The target is beta-hydroxyacyl-ACP dehydratase.

Target sequence: MPAEHIIDFDAIDLSEVIATRDDLAVFLKQRGRFAMLDGILYENVEEQVIVGFKEIRSDDWWTEDHIPGRPLFPGALMCETAAQLGTYDYMKHRGQVEDGSFVGFGGLDRVRFRGIVEPECRMIFAVRLTRARRSMFVYKTQGFVDRRLVFEAEVIGVVV

Starting minibinder sequence: GRRFFFSFDANAAASDLFEALKPYADIEVLSIDDDGDVEARIRFHKPIPSLAEVFDEAMRKYFNQ

This is the structural model for those sequences.
């Protein structure tokens, strides 16, 4: 059965970057090549949804450590990008994280890879908060290329 | 040697990814549907700050053997 999409591409405006890499770095600790997101395109705090993107480029660091001559964006990096997007939304809008606490990647549920992702493209990530507790949260996450669902997972974050 | 890559022939790609994560996580394959899409659950033994760092490290070890 087809997965229900977090977003309706015909109903939302994704034409402008509303938060940049520098804005993301206020809330996310990953730096350099490990800062995966290129920006945020849409937020709806009441519906608990946020949409970001990554430009998938043939000259990025992950292409040189992969299969020579056929750079495919790794599934593990799709998971990480989705997790960073969820963590950004959580840190900015949802939770109260005490000074000295840290948000870690706890796990993944229902990880599915539904299509290949090749340079050059923009991969759209959409996430929705589905569960929050004192020390953990869960986001439903989906990744799209050309509006086609290519990745989905539930991302589990842990406040330590 | 064995290639470490992420294709979307779900059985092959999932297996290579899961092998790379095995030292860091408990991995459970929940289902494989008629299209060959793998559904999995991954629980890190302890929370990690970045899966990208773990992936980068695993790839370096794999290609350096």
């Amino acid at each position: 059965m087809p997965a229900e999409h977090i977003i309706d591409f015909d109903a939302i405006d994704l034409s402008e970057v509303i938060a940049t890499r520098d804005d993301l770095a206020v809330f996310l600790k990953q730096r350099g090549r490990f800062a995966m997101l290129d920006g945020i395109l849409y937020e709806n705090v009441e519906e608990q949804v946020i949409v970001g993107f990554k430009e998938i480029r043939s000259d990025d660091w992950w292409t040189e450590d992969h299969i020579p001559g056929r750079p495919l964006f790794p599934g593990a990096l799709m998971c990480e990008t989705a997790a960073q997007l969820g963590t950004y939304d959580y840190m900015k809008h949802r939770g109260q994280v005490e000074d000295g606490s840290f948000v870690g990647f706890g796990g993944l549920d229902r990880v599915r890879f539904r299509g290949i992702v090749e340079p050059e493209c923009r991969m759209i990530f959409a996430v929705r908060l589905t569960r929050a507790r004192r020390s953990m949260f869960v986001y439903k996450t989906q990744g799209f290329v050309d509006r086609r669902l290519v990745f989905e997972a539930e991302v589990i974050g842990v406040v330590v | 040697g064995r290639r470490f890559f992420f294709s979307f022939d779900a059985n092959a790609a999932a297996s290579d990814l899961f092998e790379a994560l095995k030292p860091y996580a408990d991995i459970e394959v929940l289902s494989i549907d008629d299209d060959g899409d793998v559904e999995a659950r991954i629980r890190f033994h302890k929370p990690i700050p970045s899966l990208a760092e773990v992936f980068d490290e695993a790839m370096r070890k794999y290609f350096n053997q």

All structures and effects on binding described here are computed predictions, not measurements.

## Round 1: Position 56

Q: Asp56, in the binder's second helix, forms a salt bridge with target Arg33 and rests against target Phe34 and Trp61. Does predicted binding rise after Asp56 to Asn?

A: No, it stays flat, and the starting design remains the baseline. Asn loses the salt bridge but keeps both aromatic neighbours, which suggests that the charge is dispensable.

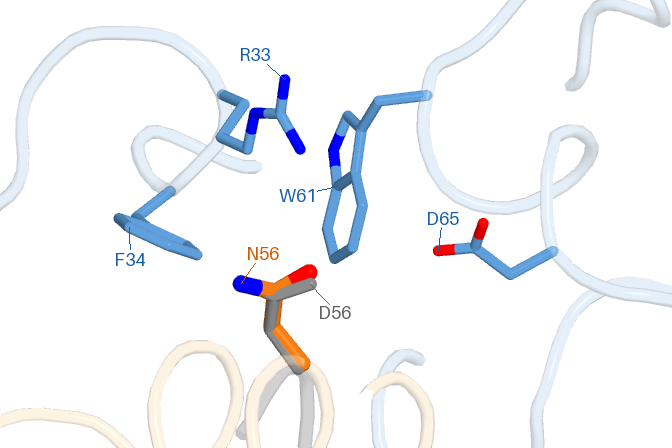
Asp56 to Asn beside target Arg33, Phe34 and Trp61, with the old side chain gray, the new one orange and target residues blue. Throughout, dashed lines are the polar contacts of just the one model drawn; the text goes by what most predictions agree on, which may be fewer bonds.

## Round 2: Position 52

Q: Ala52, in the same helix, sits against target Phe34 and Glu80. Can Ala52 to Met be regarded as beneficial?

A: No, it is predicted to be detrimental and is dropped. The variant cannot be placed reliably on the target, so its contacts are unknown. Met may be too long for the space Ala occupies.

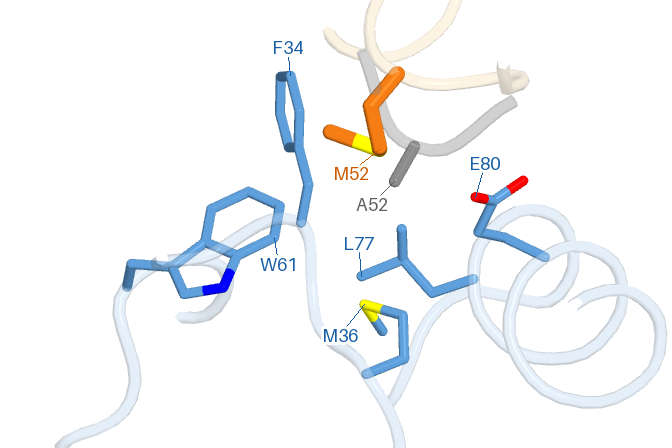
Ala52 to Met among target Phe34, Trp61, Leu77 and Glu80.

## Round 3: Positions 3 and 39

Q: The binder's loop residue Arg3 has no lasting target contact, while Glu39, in its second strand, packs and pairs its charge with target Arg110 and Arg112. Would you expect Arg3 to Tyr plus Glu39 to Phe to loosen the hold?

A: Yes, the modelled hold loosens, and neither is kept. Tyr3 reaches target Ile67. Phe39 still lies against both arginines but cannot form salt bridges. This round alone cannot assign the blame.

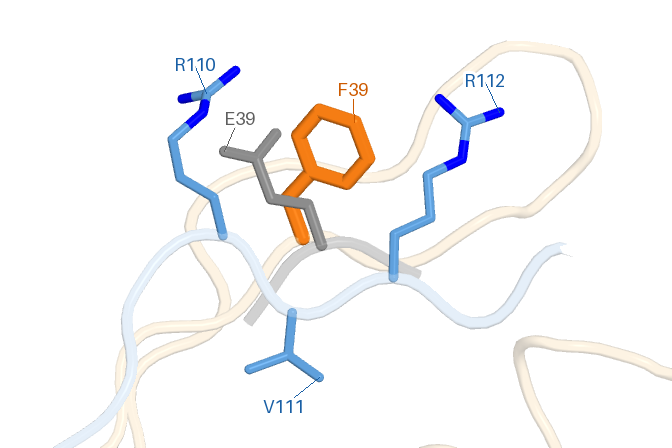
Glu39 to Phe beside target Arg110, Val111 and Arg112.

## Round 4: Position 3

Q: What happens to binding with Arg3 to Tyr alone, changing only that unengaged loop residue?

A: It is predicted to stay put, and the baseline stands. Tyr3 again meets target Ile67, to no evident benefit. That points to Phe39 as the likelier cause of the previous loss.

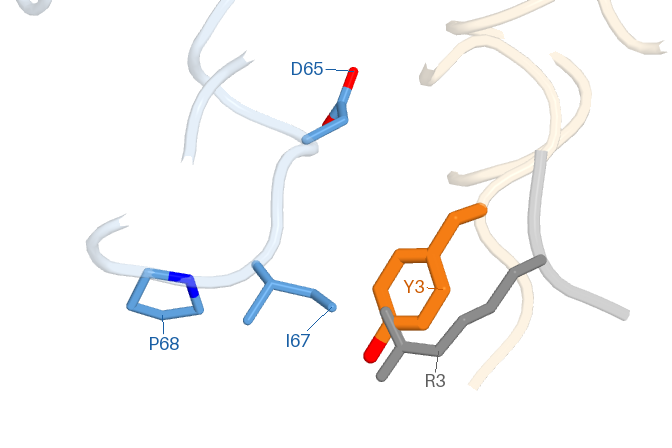
Arg3 to Tyr near target Asp65, Ile67 and Pro68.

## Round 5: Positions 50 and 51

Q: Ser50, just before the binder's second helix, hydrogen-bonds to target Glu80. So does the backbone of Leu51, a helix residue nestled against target Ala76, Glu80 and Phe105. How is binding affected by Ser50 to Leu with Leu51 to Pro?

A: Very negatively in the prediction, so both are discarded. No trustworthy bound structure emerges. Leu lacks the Ser hydroxyl and Pro has no backbone NH, so together they probably remove both hydrogen bonds.

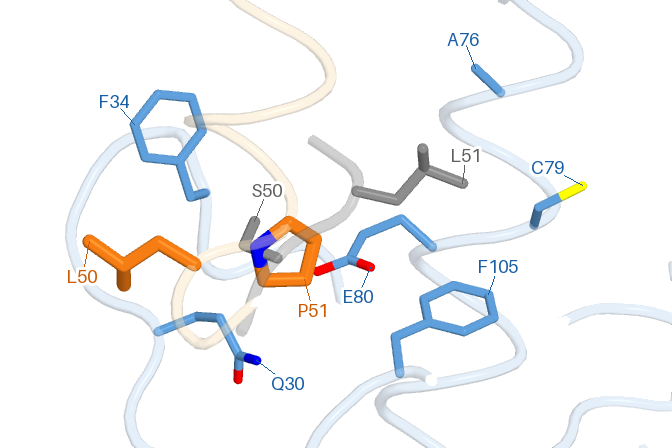
Ser50 to Leu and Leu51 to Pro, laid onto the baseline's pose near target Ala76, Glu80 and Phe105.

## Round 6: Positions 39 and 63

Q: Binder Glu39 pairs with target Arg110 and Arg112, and Phe63, in the binder's second helix, touches target Asp65. Will the target be bound less tightly after Glu39 to Leu and Phe63 to Tyr?

A: No, about equally tightly by prediction, and the baseline stays. Leu39 lies against both arginines, and Tyr63 adds a hydrogen bond to the backbone of target Asp65. Binder Arg43 loses its bonds to target Leu108 and Asp109. Either the Glu39 salt bridges are dispensable and Leu fits better than Phe, or Tyr63 offsets a loss.

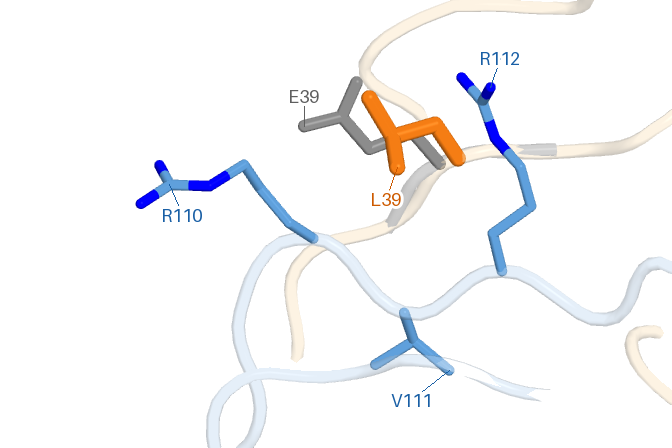
Glu39 to Leu beside target Arg110, Val111 and Arg112.

## Round 7: Position 39

Q: Glu39 to Arg reverses the binder charge facing target Arg110 and Arg112. Does computed binding rise?

A: No, it falls, and Glu is retained. Arg39 still touches target Arg112, but brings positive charge close to both it and target Arg114. Repulsion is the likely cost.

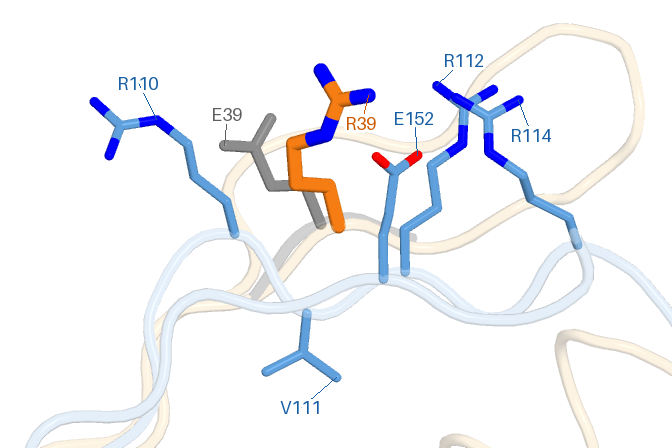
Glu39 to Arg near target Arg110, Arg112 and Arg114.

## Round 8: Positions 43 and 63

Q: Arg43, in the binder's second strand, hydrogen-bonds to the backbone of target Leu108 and pairs with target Asp109. Binder Phe63 touches target Asp65. Can Arg43 to Ala with Phe63 to Tyr be considered beneficial?

A: No, the pair is predicted to be inconsequential and is not adopted. Ala43 only grazes target Gly106 and Gly107, and Tyr63 meets target Asp65 without a hydrogen bond this time. Arg43 may be expendable because binder Arg41 also pairs with target Asp109.

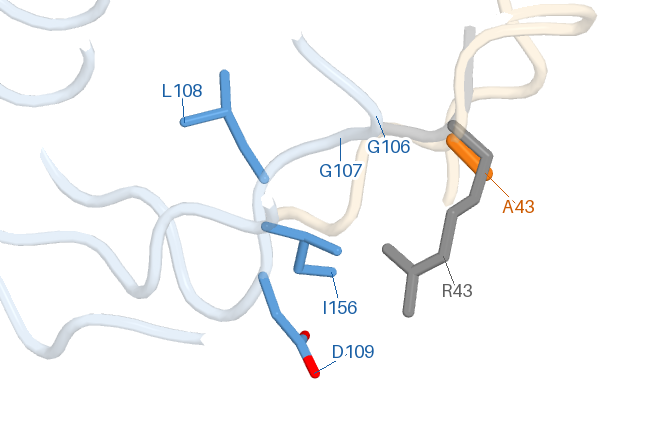
Arg43 to Ala beside target Gly106, Gly107, Leu108 and Asp109.

## Round 9: Position 55

Q: Phe55, in the binder's second helix, covers target Pro74, Ala76 and Leu77. Would you expect Phe55 to Gly to loosen the hold?

A: Yes, the predicted hold loosens, so Phe stays. The variant's placement is too uncertain to reveal contacts. Gly presumably leaves this hydrophobic patch uncovered, and its flexibility may also weaken the helix.

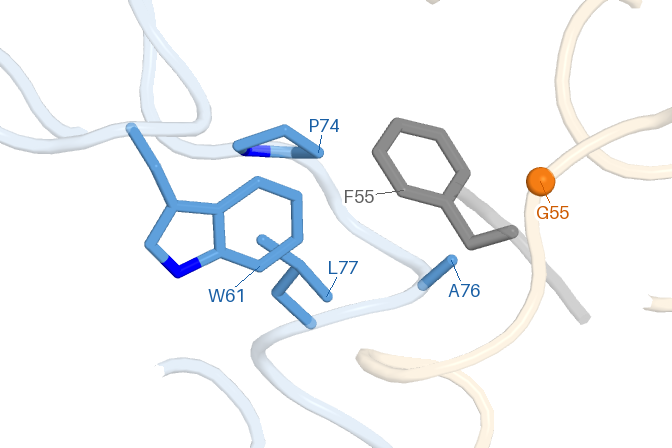
Phe55 to Gly, laid onto the baseline's pose near target Pro74, Ala76 and Leu77.

## Round 10: Position 51

Q: Leu51 opens that helix against target Ala76, Glu80 and Phe105. What happens to binding in the Leu51 to Val variant?

A: It is predicted to go up, making this the new baseline. Val no longer presses on target Glu80, but keeps the backbone hydrogen bond to it and both hydrophobic contacts. The shorter side chain may fit more comfortably, though the contacts do not establish why.

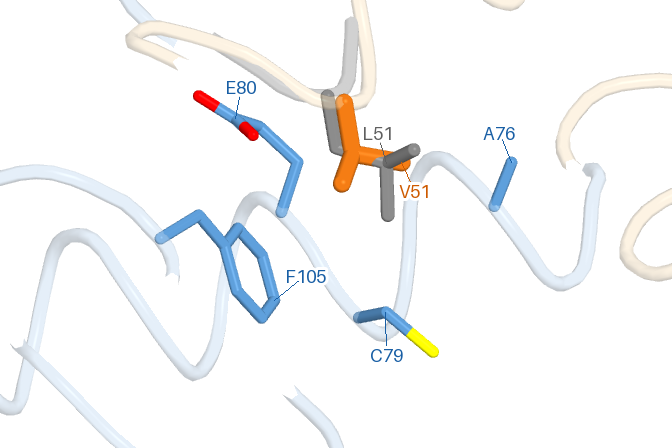
Leu51 to Val among target Ala76, Cys79, Glu80 and Phe105.

## Round 11: Position 33

Q: Asp33, in the binder's first strand, has no consistent target partner in this baseline. How is binding affected by Asp33 to Leu?

A: Negatively, by prediction, and Asp stays. Leu only brushes target Arg112, while binder Ala10, Leu30 and Arg41 lose packing against target Arg114, Arg110 and Asp109, respectively. An acid plausibly suits this arginine-rich surface even without a fixed partner.

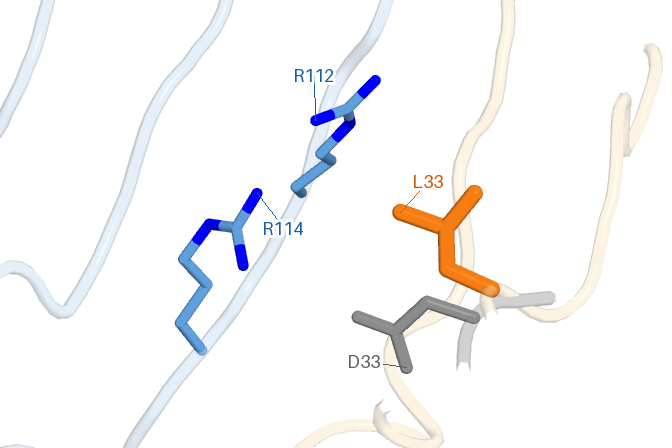
Asp33 to Leu near target Arg112 and Arg114.

## Round 12: Positions 3 and 52

Q: Binder Arg3 remains unengaged in its loop. Helical Ala52 touches target Phe34 and Glu80, and its backbone hydrogen-bonds to the latter. Will the target be bound less tightly after Arg3 to Gln and Ala52 to Gln?

A: Yes, far less tightly in the prediction, and both are rejected. Gln3 finds no steady partner. Gln52 extends to target Trp61 and Leu77, while binder Phe55 loses contact with that leucine. Given the earlier Met result, crowding at position 52 is the likelier cause, although Gln52 is not tested alone.

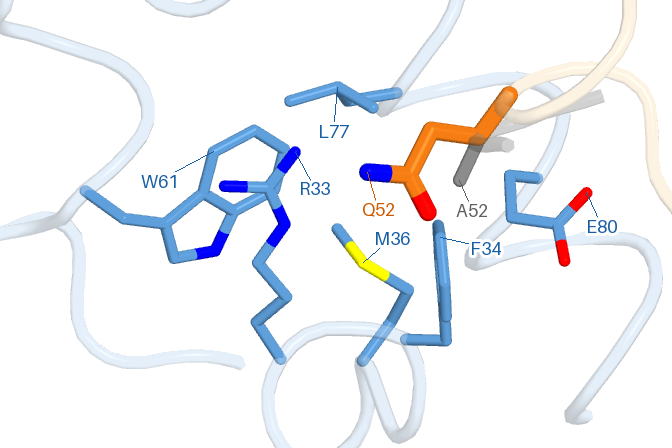
Ala52 to Gln among target Phe34, Trp61, Leu77 and Glu80.

## Round 13: Position 53

Q: Glu53, in the binder's second helix, leans on target Phe34. Does modelled binding rise after Glu53 to Ile?

A: No, it stays flat, leaving the baseline as it is. Ile touches the same ring, so extra hydrophobicity apparently adds little here.

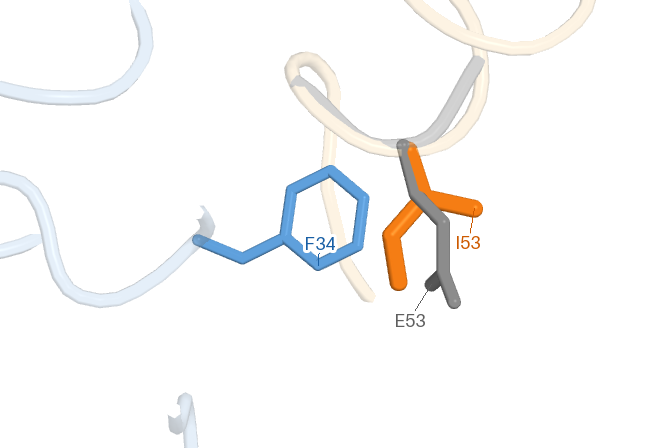
Glu53 to Ile beside target Phe34.

## Round 14: Position 6

Q: The binder's loop residue Phe6 touches target His66 and Pro74 in the starting design, but has no persistent contact in this baseline. Can Phe6 to Arg be regarded as beneficial?

A: No, it is computed to be inconsequential and is set aside. Arg finds no lasting partner either, suggesting that this position contributes little.

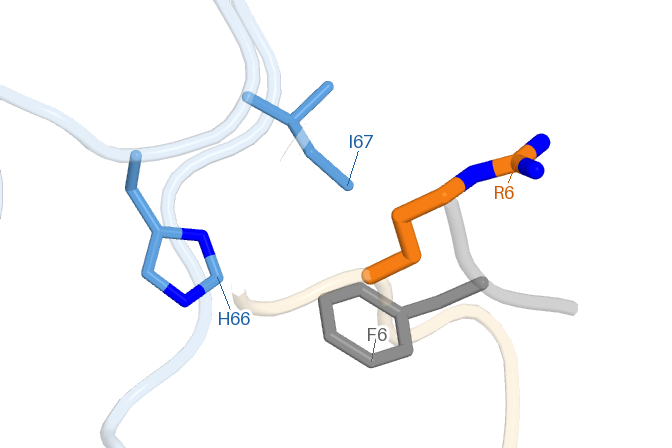
Phe6 to Arg near target His66 and Ile67.

## Round 15: Positions 13 and 63

Q: Ala13, in the binder's first helix, touches target Phe113, and Phe63, in its second, rests on target Asp65. Would you expect Ala13 to Asn with Phe63 to Lys to loosen the hold?

A: No, the predicted hold tightens, and both join Val51 in the baseline. Asn13 keeps target Phe113, adds target Pro74 and Gly75, and hydrogen-bonds to that glycine's backbone. Lys63 forms a salt bridge with target Asp65, while binder Phe55 loses touch with target Leu77. Either new polar interaction could explain the gain, and their shares cannot be separated.

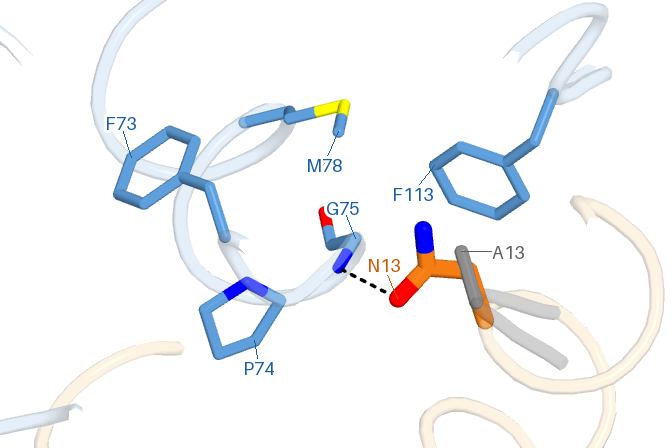
Ala13 to Asn among target Pro74, Gly75 and Phe113.

## Round 16: Position 40

Q: Ala40, in the binder's second strand, makes backbone-to-backbone hydrogen bonds with target Arg110 and Val111. What happens to binding with Ala40 to Leu?

A: It is predicted to go up, and Leu40 is carried forward. Its own contacts are unchanged, so they do not explain the gain. Binder Phe44 and Ile48 gain packing against target Leu108 and Phe105, respectively, while binder Pro47 leaves target Gly104. Leu may help seat the strand indirectly.

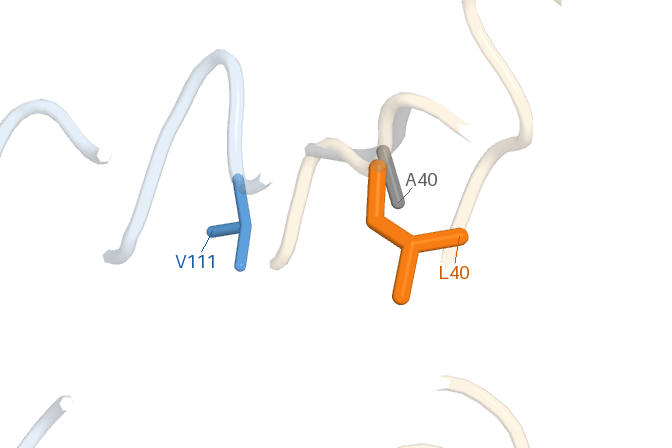
Ala40 to Leu beside target Val111.

## The resulting design

The best design combines Ala13 to Asn, Ala40 to Leu, Leu51 to Val and Phe63 to Lys. It is predicted to bind far better than the start, with a confidently modelled interface.

Final sequence: GRRFFFSFDANANASDLFEALKPYADIEVLSIDDDGDVELRIRFHKPIPSVAEVFDEAMRKYKNQ

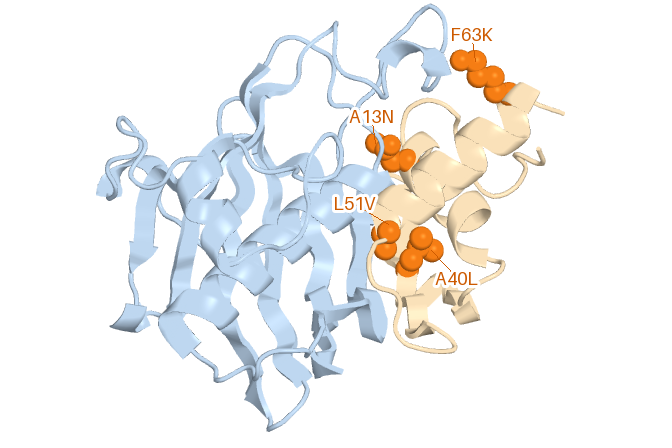
The final complex, with the target pale blue, the binder pale orange and side chains that differ from the start as orange spheres.

## What this target wants

The predictions favor a binder that pairs its backbone, at positions 40, 42, 44 and 48, with the target strand running from Phe105 to Val111. Binder Ile42, Phe44 and Ile48 add hydrophobic packing, and Leu is preferred to Ala at 40.

In the second helix, they favor compact Val at 51, small Ala at 52 and Phe at 55 over target Pro74, Ala76 and Leu77. Binder Ser50 and the backbone at 51 and 52 supply hydrogen bonds to target Glu80.

Acids at binder positions 33 and 39 suit target Arg110, Arg112 and Arg114, and both form salt bridges in the final model, although Leu39 is tolerated alongside Tyr63. Binder Asn13 and Lys63 are favored as a pair, engaging target Gly75 and Asp65. Binder positions 3, 6, 43, 53 and 56 appear more forgiving.

The predictions argue against long side chains at 52, Gly at 55, Leu50 combined with Pro51, Leu at 33, and Arg or probably Phe at 39.